User: The target is a tetratricopeptide repeat protein from Synechococcus sp. PCC 7336, with this sequence: MSDDEYRRKGELAMRLRRNGDYEAAYHLFVELISRFPQKFGMHLMAGDMADKTNRFEEKEKHFKNASRLYPTHEFASVLYFHALLDNGRKSDAILEMKRFYSVGKPNEYRQLIKDLKEGAIKSESSKKFLLQIEDALNTT

The starting design is a 64-residue minibinder: MDKEELLALLYAALAAASFMGDEDQKEEIREIIRRVANGDEVDPEQIQKVENQYAENLEAIAFI

Predicted complex (target, then binder):
């Protein structure tokens, strides 16, 4: 019964999203989170719609909740990491990467670090960020 | 869209393509990331294609 309602309203929210009605989609995804707080995917979708509607603190919160529900899901971790960066929370973003390194296979994070090493030659901000990451990952 | 916002989108899209196991999308997105990081121009149509791919992949991931 609740699974049927979840699926029906989730599909409606996805249709709203596909049609560009991000505000209506956002509110419906947030309703789904309140009713089915264990549904990992709805936290991802609420975060996506928060981004599209410029709700940057809410985006961070929704992606944090997704990462908590599924701690070894690197995609959710990466979304939370970038939401933290977008909000100027660089140290917290690095802590999330470090957290993920302790519980998962950091395939996407290794690619990011590789790309930062290539960009570090061209940018002082990239060099500084890379050094902060390497320092954090090398300390226990 | 500024460079940092674009890179955030590209890394999110890369992670979604990786989760879906789509090696062609992954390689395409990695190339765009390299061009952006090097300060090269990127075709706005390529960015739109990445956004569309991301939207599809995210919907699929959210309903798994």
């Amino acid at each position: 019964m609740s699974d049927d309602e979840y699926r029906r309203k989730g599909e409606l929210a996805m249709r709203l999203r596909r049609n560009g009605d991000y505000e209506a989609a956002y509110h419906l995804f947030v309703e789904l989170i309140s009713r089915f707080p264990q549904k990992f995917g709805m936290h991802l979708m609420a975060g996506d719609m928060a981004d599209k509607t410029n709700r940057f603190e809410e985006k961070e919160k929704h992606f944090k909740n997704a990462s908590r529900l599924y701690p070894t899901h690197e995609f959710a971790s990466v979304l939370y990491f970038h939401a933290l960066l977008d909000n100027g929370r660089k140290s917290d973003a690095i802590l999330e990467m470090k957290r993920f390194y302790s519980v998962g296979k950091p395939n996407e994070y290794r690619q990011l670090i590789k790309d930062l090493k290539e960009g570090a030659i061209k940018s002082e901000s990239s060099k500084k960020f890379l050094l902060q990451i390497e320092d954090a990952l090398n300390t226990t | 869209m500024d460079k940092e916002e674009l890179l955030a989108l590209l890394y999110a899209a890369l992670a979604a393509a990786s989760f879906m196991g789509d090696e062609d999308q992954k390689e395409e997105i990695r190339e765009i990331i390299r061009r952006v990081a090097n300060g090269d121009e990127v075709d706005p149509e390529q960015i739109q294609k990445v956004e569309n791919q991301y939207a599809e992949n995210l919907e699929a991931i959210a309903f798994i």

Where do they meet?

Model: Binder helix 1 lies against the target's H73, F75, V78, H82, E108, L112 and D115. Helix 3 covers a largely helical surface that includes Y6, G10, M14, R17, G41, M45 and D48, while helix 2 reaches K122. All structures and binding outcomes here are computed, not measured. Each design is compared with the baseline, the best design up to that point.

User: What does A12K in the binder do?

Model: Predicted affinity increases. In helix 1, alanine only grazes the target's F75 and L79, whereas lysine lies against L79 and H82. Its long hydrocarbon stem probably fills space that alanine leaves open. A12K joins the baseline.

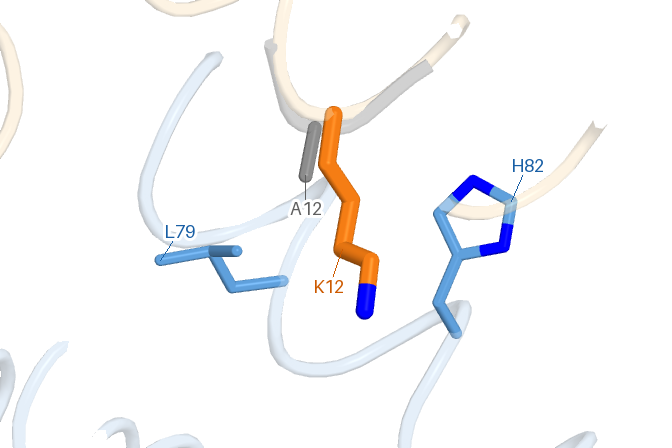
A12K beside target L79 and H82, with the old side chain gray, the new one orange and target residues blue. Here and below, any dashes link polar atoms that lie close in one sampled model; some don't hold up in repeat predictions, and the text doesn't count them.

User: And A15V, a turn along that helix?

Model: The modelled interface deteriorates sharply. Valine touches the same target residues as alanine, F75, V78 and E108, so the contacts alone don't explain it. The space may be too tight for a branched side chain, and valine also suits helices less well.

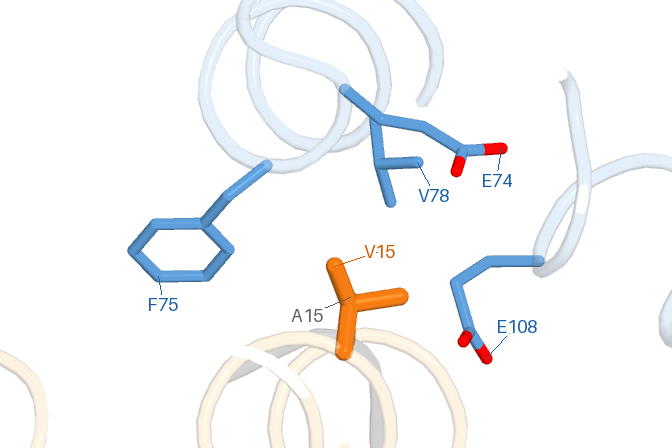
A15V with target E74, F75, V78 and E108.

User: How about A62K in helix 3?

Model: Predicted affinity decreases greatly. Alanine nestles against the target's G41 and M45. Lysine leaves G41, reaches M14 and forms a salt bridge with E11, but binder A55 loses its backbone hydrogen bond to R17, and binder L58 loses L44. The longer side chain seems to unseat the helix.

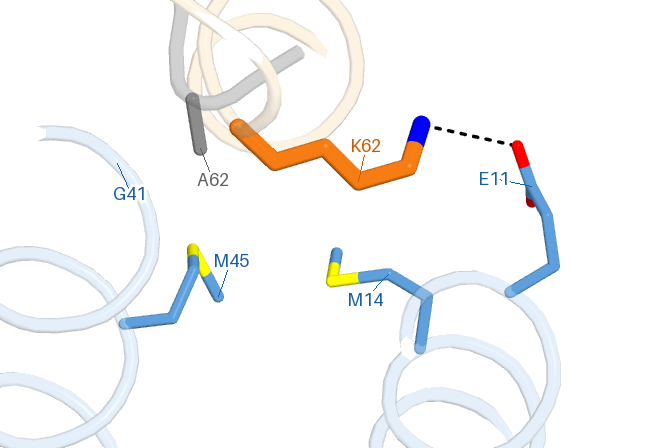
A62K with target E11, M14, G41 and M45.

User: What if Y11R, A13G, D40Q and F63W come together?

Model: The modelled interface deteriorates badly. In helix 1, arginine replaces tyrosine's hydrogen bond to target D115 with a salt bridge, and binder K12 loses H82. Tryptophan 63 adds target Y6, R7 and E11 while leaving M42. Positions 13 and 40 make no lasting contact, though glycine can loosen a helix. No single swap can be blamed.

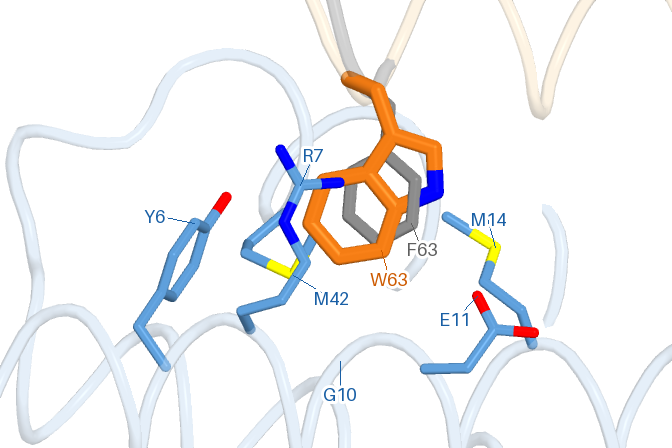
F63W with target Y6, R7, G10, E11, M14 and M42.

User: And F19D, A37W, Y54T and F63W?

Model: Here predicted affinity increases. Aspartate 19 adds a hydrogen bond to target H73, which phenylalanine only touches. In helix 2, alanine 37 merely brushes K122, but tryptophan spreads over D115, L116, G119 and S126. Threonine 54 gives up tyrosine's contact with F75, and tryptophan 63 again covers the stretch from Y6 to M14. Both large rings lie over target glycines, which plausibly leave room for them. The credit belongs to the set, and all four swaps enter the baseline.

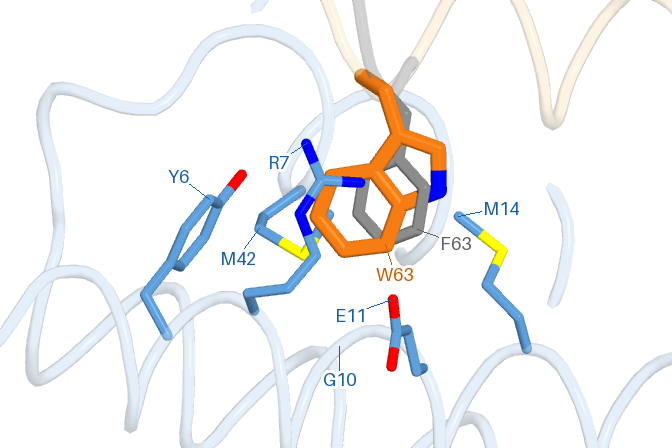
F63W among target Y6, R7, G10, E11, M14 and M42.

User: What happens with E59S?

Model: Predicted affinity is essentially unchanged, and the baseline stands. Serine keeps this helix 3 position in touch with target M14 but loses the salt bridge to R18. That bridge apparently contributes little, as is common for charges exposed to water.

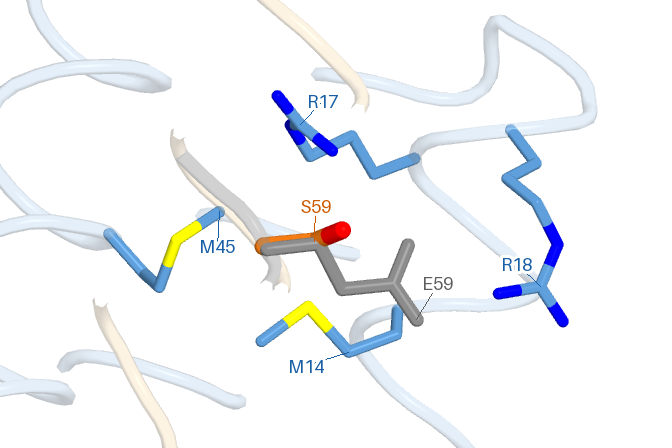
E59S with target M14, R17, R18 and M45.

User: What about Y11F, A16L, E51R and E59D?

Model: There is a large decrease in predicted affinity. Phenylalanine 11 lacks the hydroxyl that bonds to target D115. Leucine 16 puts more bulk against F75, and arginine 51 sits near the target's like-charged K52. Aspartate 59 pairs with both R17 and R18, but binder K12 loses H82. Several of these changes could contribute.

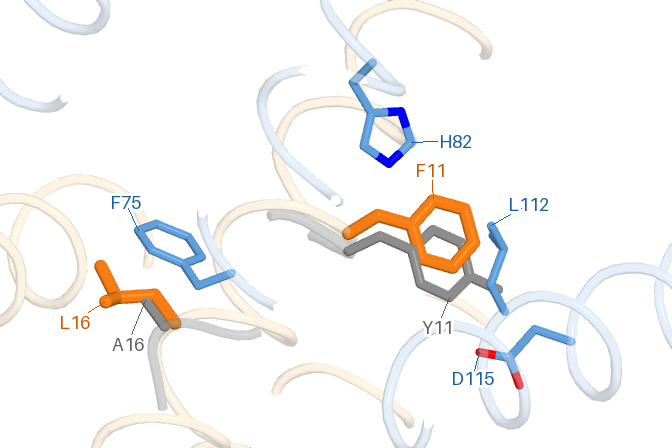
Y11F and A16L with target F75, H82, L112 and D115.

User: Does R30S change anything?

Model: The modelled interface holds about level. This helix 2 arginine only skims target Q111, and serine makes no lasting contact, so the position looks peripheral. The baseline keeps R30.

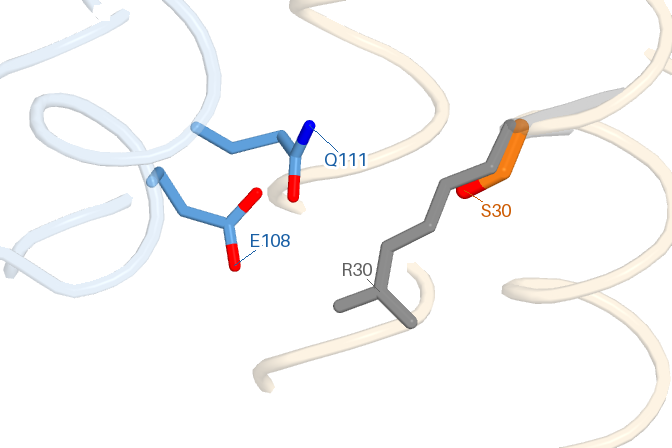
R30S near target E108 and Q111.

User: And L14I?

Model: Predicted affinity hardly moves. Leucine in helix 1 rests against target E108 and Q111, while isoleucine just grazes E108. Binder R30 gains a salt bridge to D115, so either that compensates or leucine's contacts matter little. The swap is not kept.

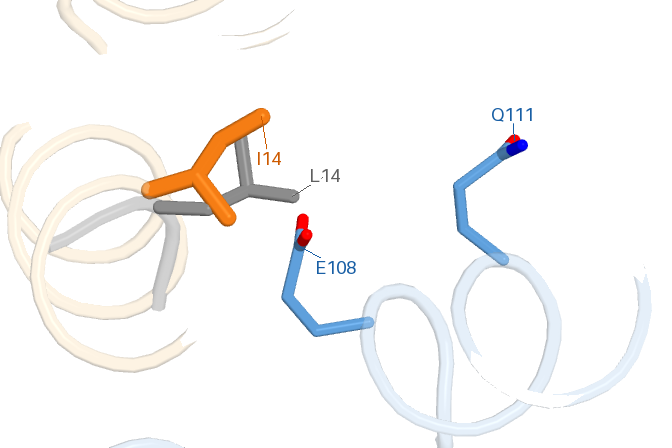
L14I with target E108 and Q111.

User: How do L14K, K26D, L58M and E59R fare?

Model: They leave predicted affinity about the same, and the baseline with it. Lysine 14 forms a salt bridge with target E108, while aspartate 26 brings a like charge near it. Methionine 58 keeps leucine's contacts with L44, D48 and F75 but loses M45. Arginine 59 trades the bridge to R18 for possible repulsion. Gains and losses may cancel, or these edge charges may count for little.

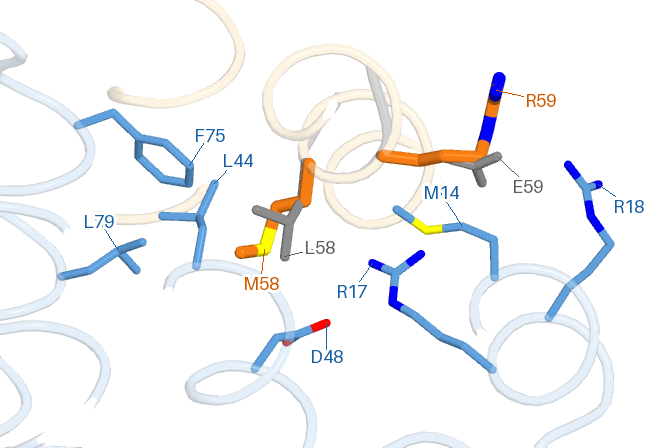
L58M and E59R with target M14, R17, R18, L44, D48, F75 and L79.

User: What does I61V do?

Model: The modelled interface is much as before. Valine, near the end of helix 3, retains target F75 and adds F40. Either branched hydrophobic residue seems adequate, and I61 stays.

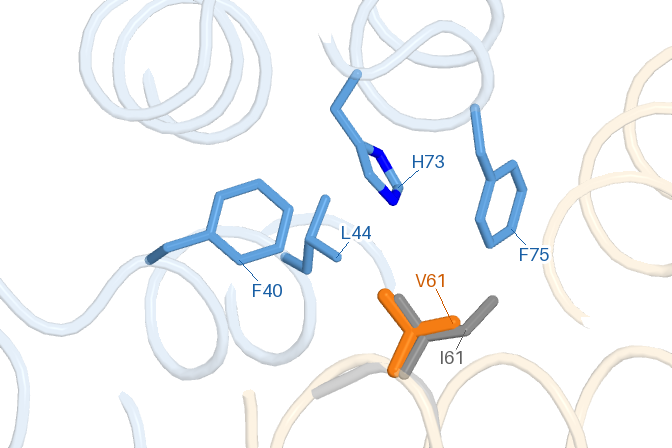
I61V with target F40, L44, H73 and F75.

User: Suppose I61V comes with A16L, A55L and L58E.

Model: Predicted affinity decreases steeply. Glutamate 58 bridges to target R17, but loses leucine's contacts with L44 and M45 and approaches the negative D48. Valine 61 now loses F75, leucine 16 sits against that ring, and leucine 55 adds contact with R17 and R18. A charge in a largely hydrophobic patch is a plausible cause, though it isn't isolated.

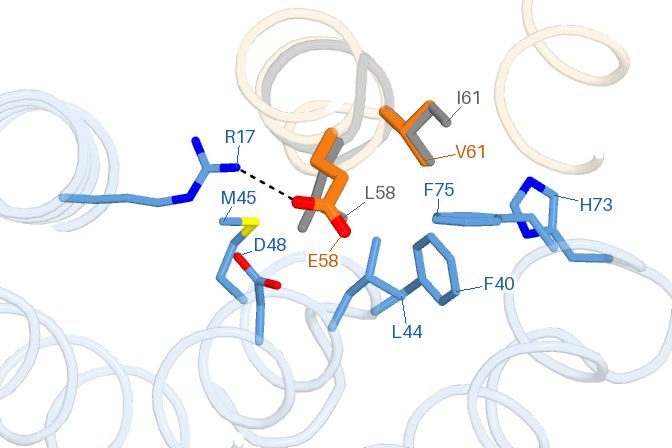
L58E and I61V with target R17, F40, L44, M45, D48, H73 and F75.

User: And K12L, D19F, N38D and L58Y?

Model: The modelled interface deteriorates. Leucine 12 adds target V78, tyrosine 58 adds L79, and aspartate 38 turns a hydrogen bond with K122 into a salt bridge. However, phenylalanine 19 loses the hydrogen bond to H73, and binder L14 leaves E108. That lost bond or crowding at 58 might outweigh the additions.

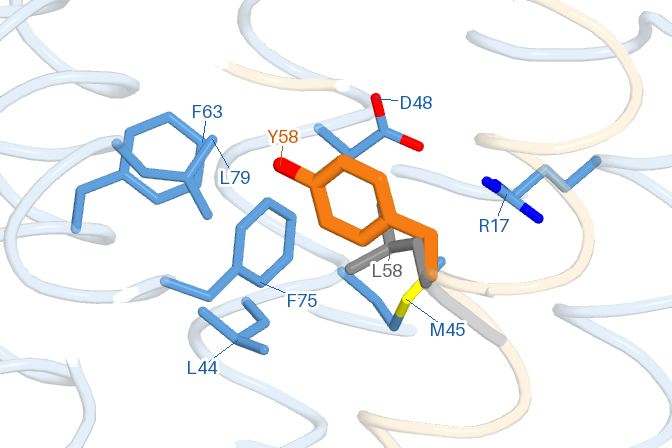
L58Y with target R17, L44, M45, D48, F63, F75 and L79.

User: What about Y11R, E28I, R30K and W63F?

Model: Predicted affinity decreases markedly. Arginine 11 touches target H82 but loses tyrosine's hold on L112 and D115, and the smaller ring at 63 gives up Y6 and R7. Position 28 stays clear of the target, and 30 still only skims Q111. The two aromatic replacements are the likelier causes.

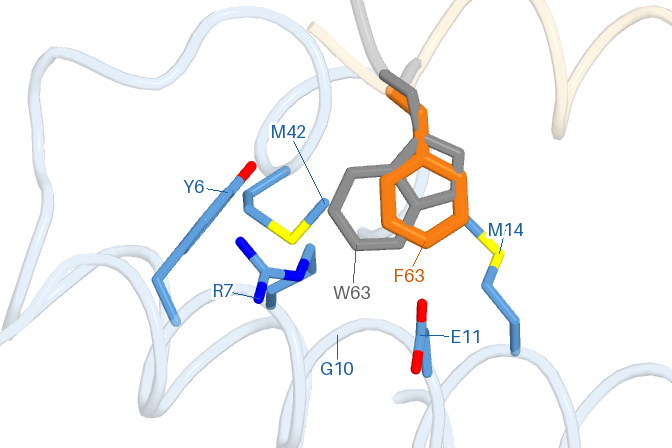
W63F with target Y6, R7, G10, E11, M14 and M42.

User: How does the binder do with K12W, A16N, D19Y and E51I?

Model: Its modelled interface deteriorates severely. Tryptophan 12 leaves H82 for the target's F63 while keeping L79. Asparagine 16 sets a polar group against F75, and tyrosine 19 touches H73 without aspartate's hydrogen bond. Position 51 makes no lasting contact. The added bulk along helix 1 may fit poorly.

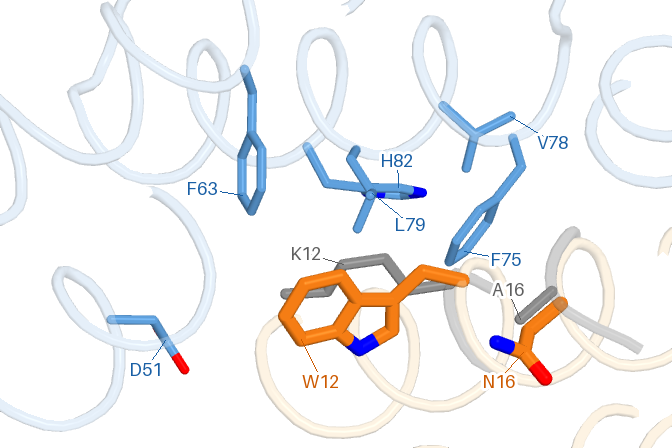
K12W and A16N with target D51, F63, F75, V78, L79 and H82.

User: And Y11W, L14I, R30K and I61Q?

Model: The result is a large decrease in predicted affinity. Tryptophan 11 keeps the hydrogen bond to target D115 and adds H82 and L116. Isoleucine 14 loosens from E108 and Q111, while lysine 30 settles against Q111. Glutamine 61 abandons F75 and bonds to H73, which binder D19 loses. Since L14I alone is neutral, suspicion falls more on that rearrangement or the larger ring at 11.

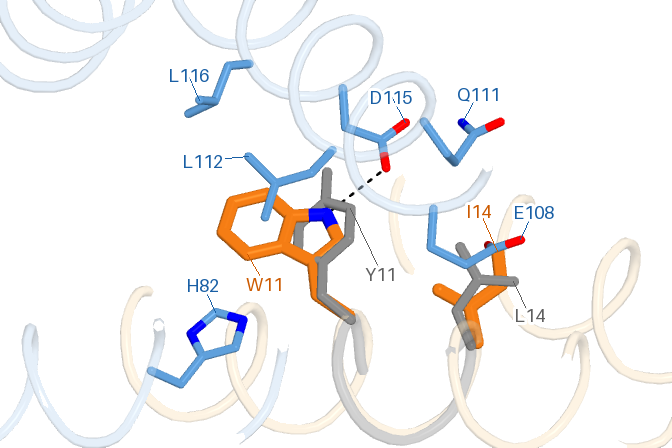
Y11W and L14I with target H82, E108, Q111, L112, D115 and L116.

User: What do L14H, A15V, A16L and A62M give?

Model: Predicted affinity decreases. Histidine 14 hydrogen-bonds to target E108, and the larger residues at 15 and 16 still meet F75. Methionine 62 leaves G41 and extends to G10, M14, F29 and M42. As with lysine there, binder A55 loses R17 and binder L58 loses L44, again suggesting a displaced helix. The drop is smaller than with A15V alone on the earlier baseline, for reasons the contacts don't settle.

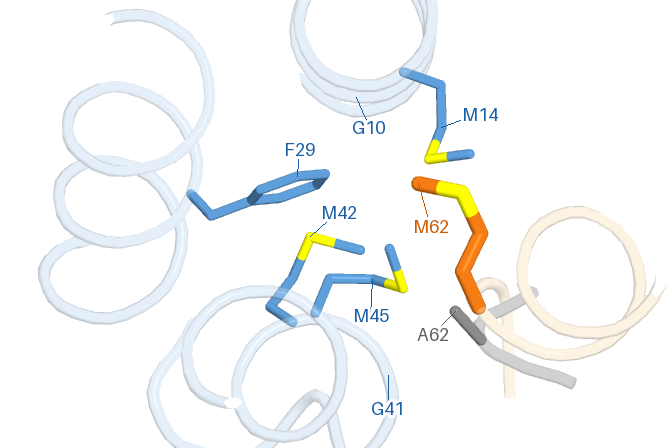
A62M with target G10, M14, F29, G41, M42 and M45.

User: And A15M by itself?

Model: The modelled interface deteriorates greatly. Methionine keeps target F75, V78 and E108, but binder K12 loses H82 and binder L14 loses E108. Methionine is unbranched and favors helices, so size is the simplest explanation covering both it and valine.

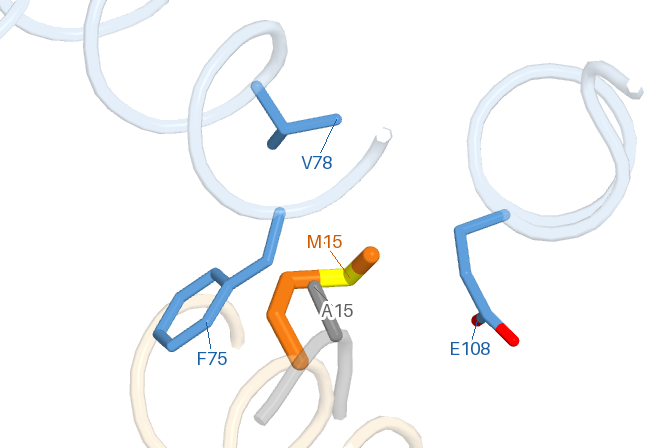
A15M with target F75, V78 and E108.

User: Which design is best overall?

Model: The one carrying A12K, F19D, A37W, Y54T and F63W. Its predicted affinity is far higher than the starting design's, and its interface is modelled with confidence.

Its sequence is: MDKEELLALLYKALAAASDMGDEDQKEEIREIIRRVWNGDEVDPEQIQKVENQTAENLEAIAWI

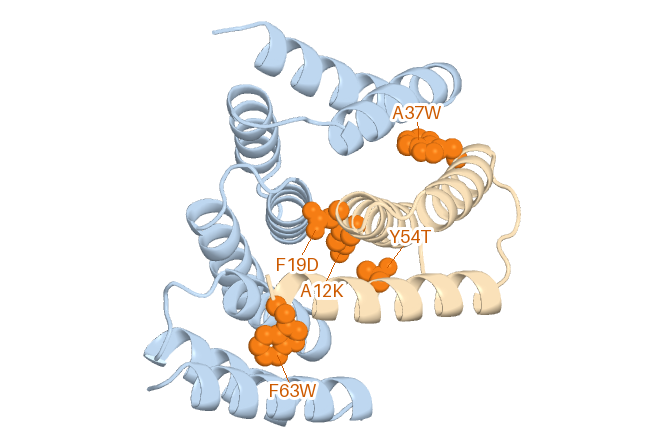
The final complex, with the target pale blue, the binder pale orange and side chains that differ from the start as orange spheres.

User: So what does this target want from a binder?

Model: The predictions favor alanine where the helices press close: at binder 15, against target F75, V78 and E108, and at 62, against G41 and M45. Alanine also looks safest at 16, though it changes only alongside other swaps. At 12, lysine's reach to L79 and H82 is favored over alanine.

Evidence from combined swaps is less certain. It favors tyrosine at binder 11 for target L112 and D115, aspartate at 19 for H73, and tryptophans at 37 and 63 over the surfaces around G119 and G10. It also favors moderately sized hydrophobic residues at 58 and 61, beside F75.

Binder positions 14, 30 and 59 tolerate some change, and extra salt bridges bring no reliable predicted gain. The main things to avoid are bulk at 15 and 62 and, more tentatively, charged or strongly polar side chains at 58 and 61.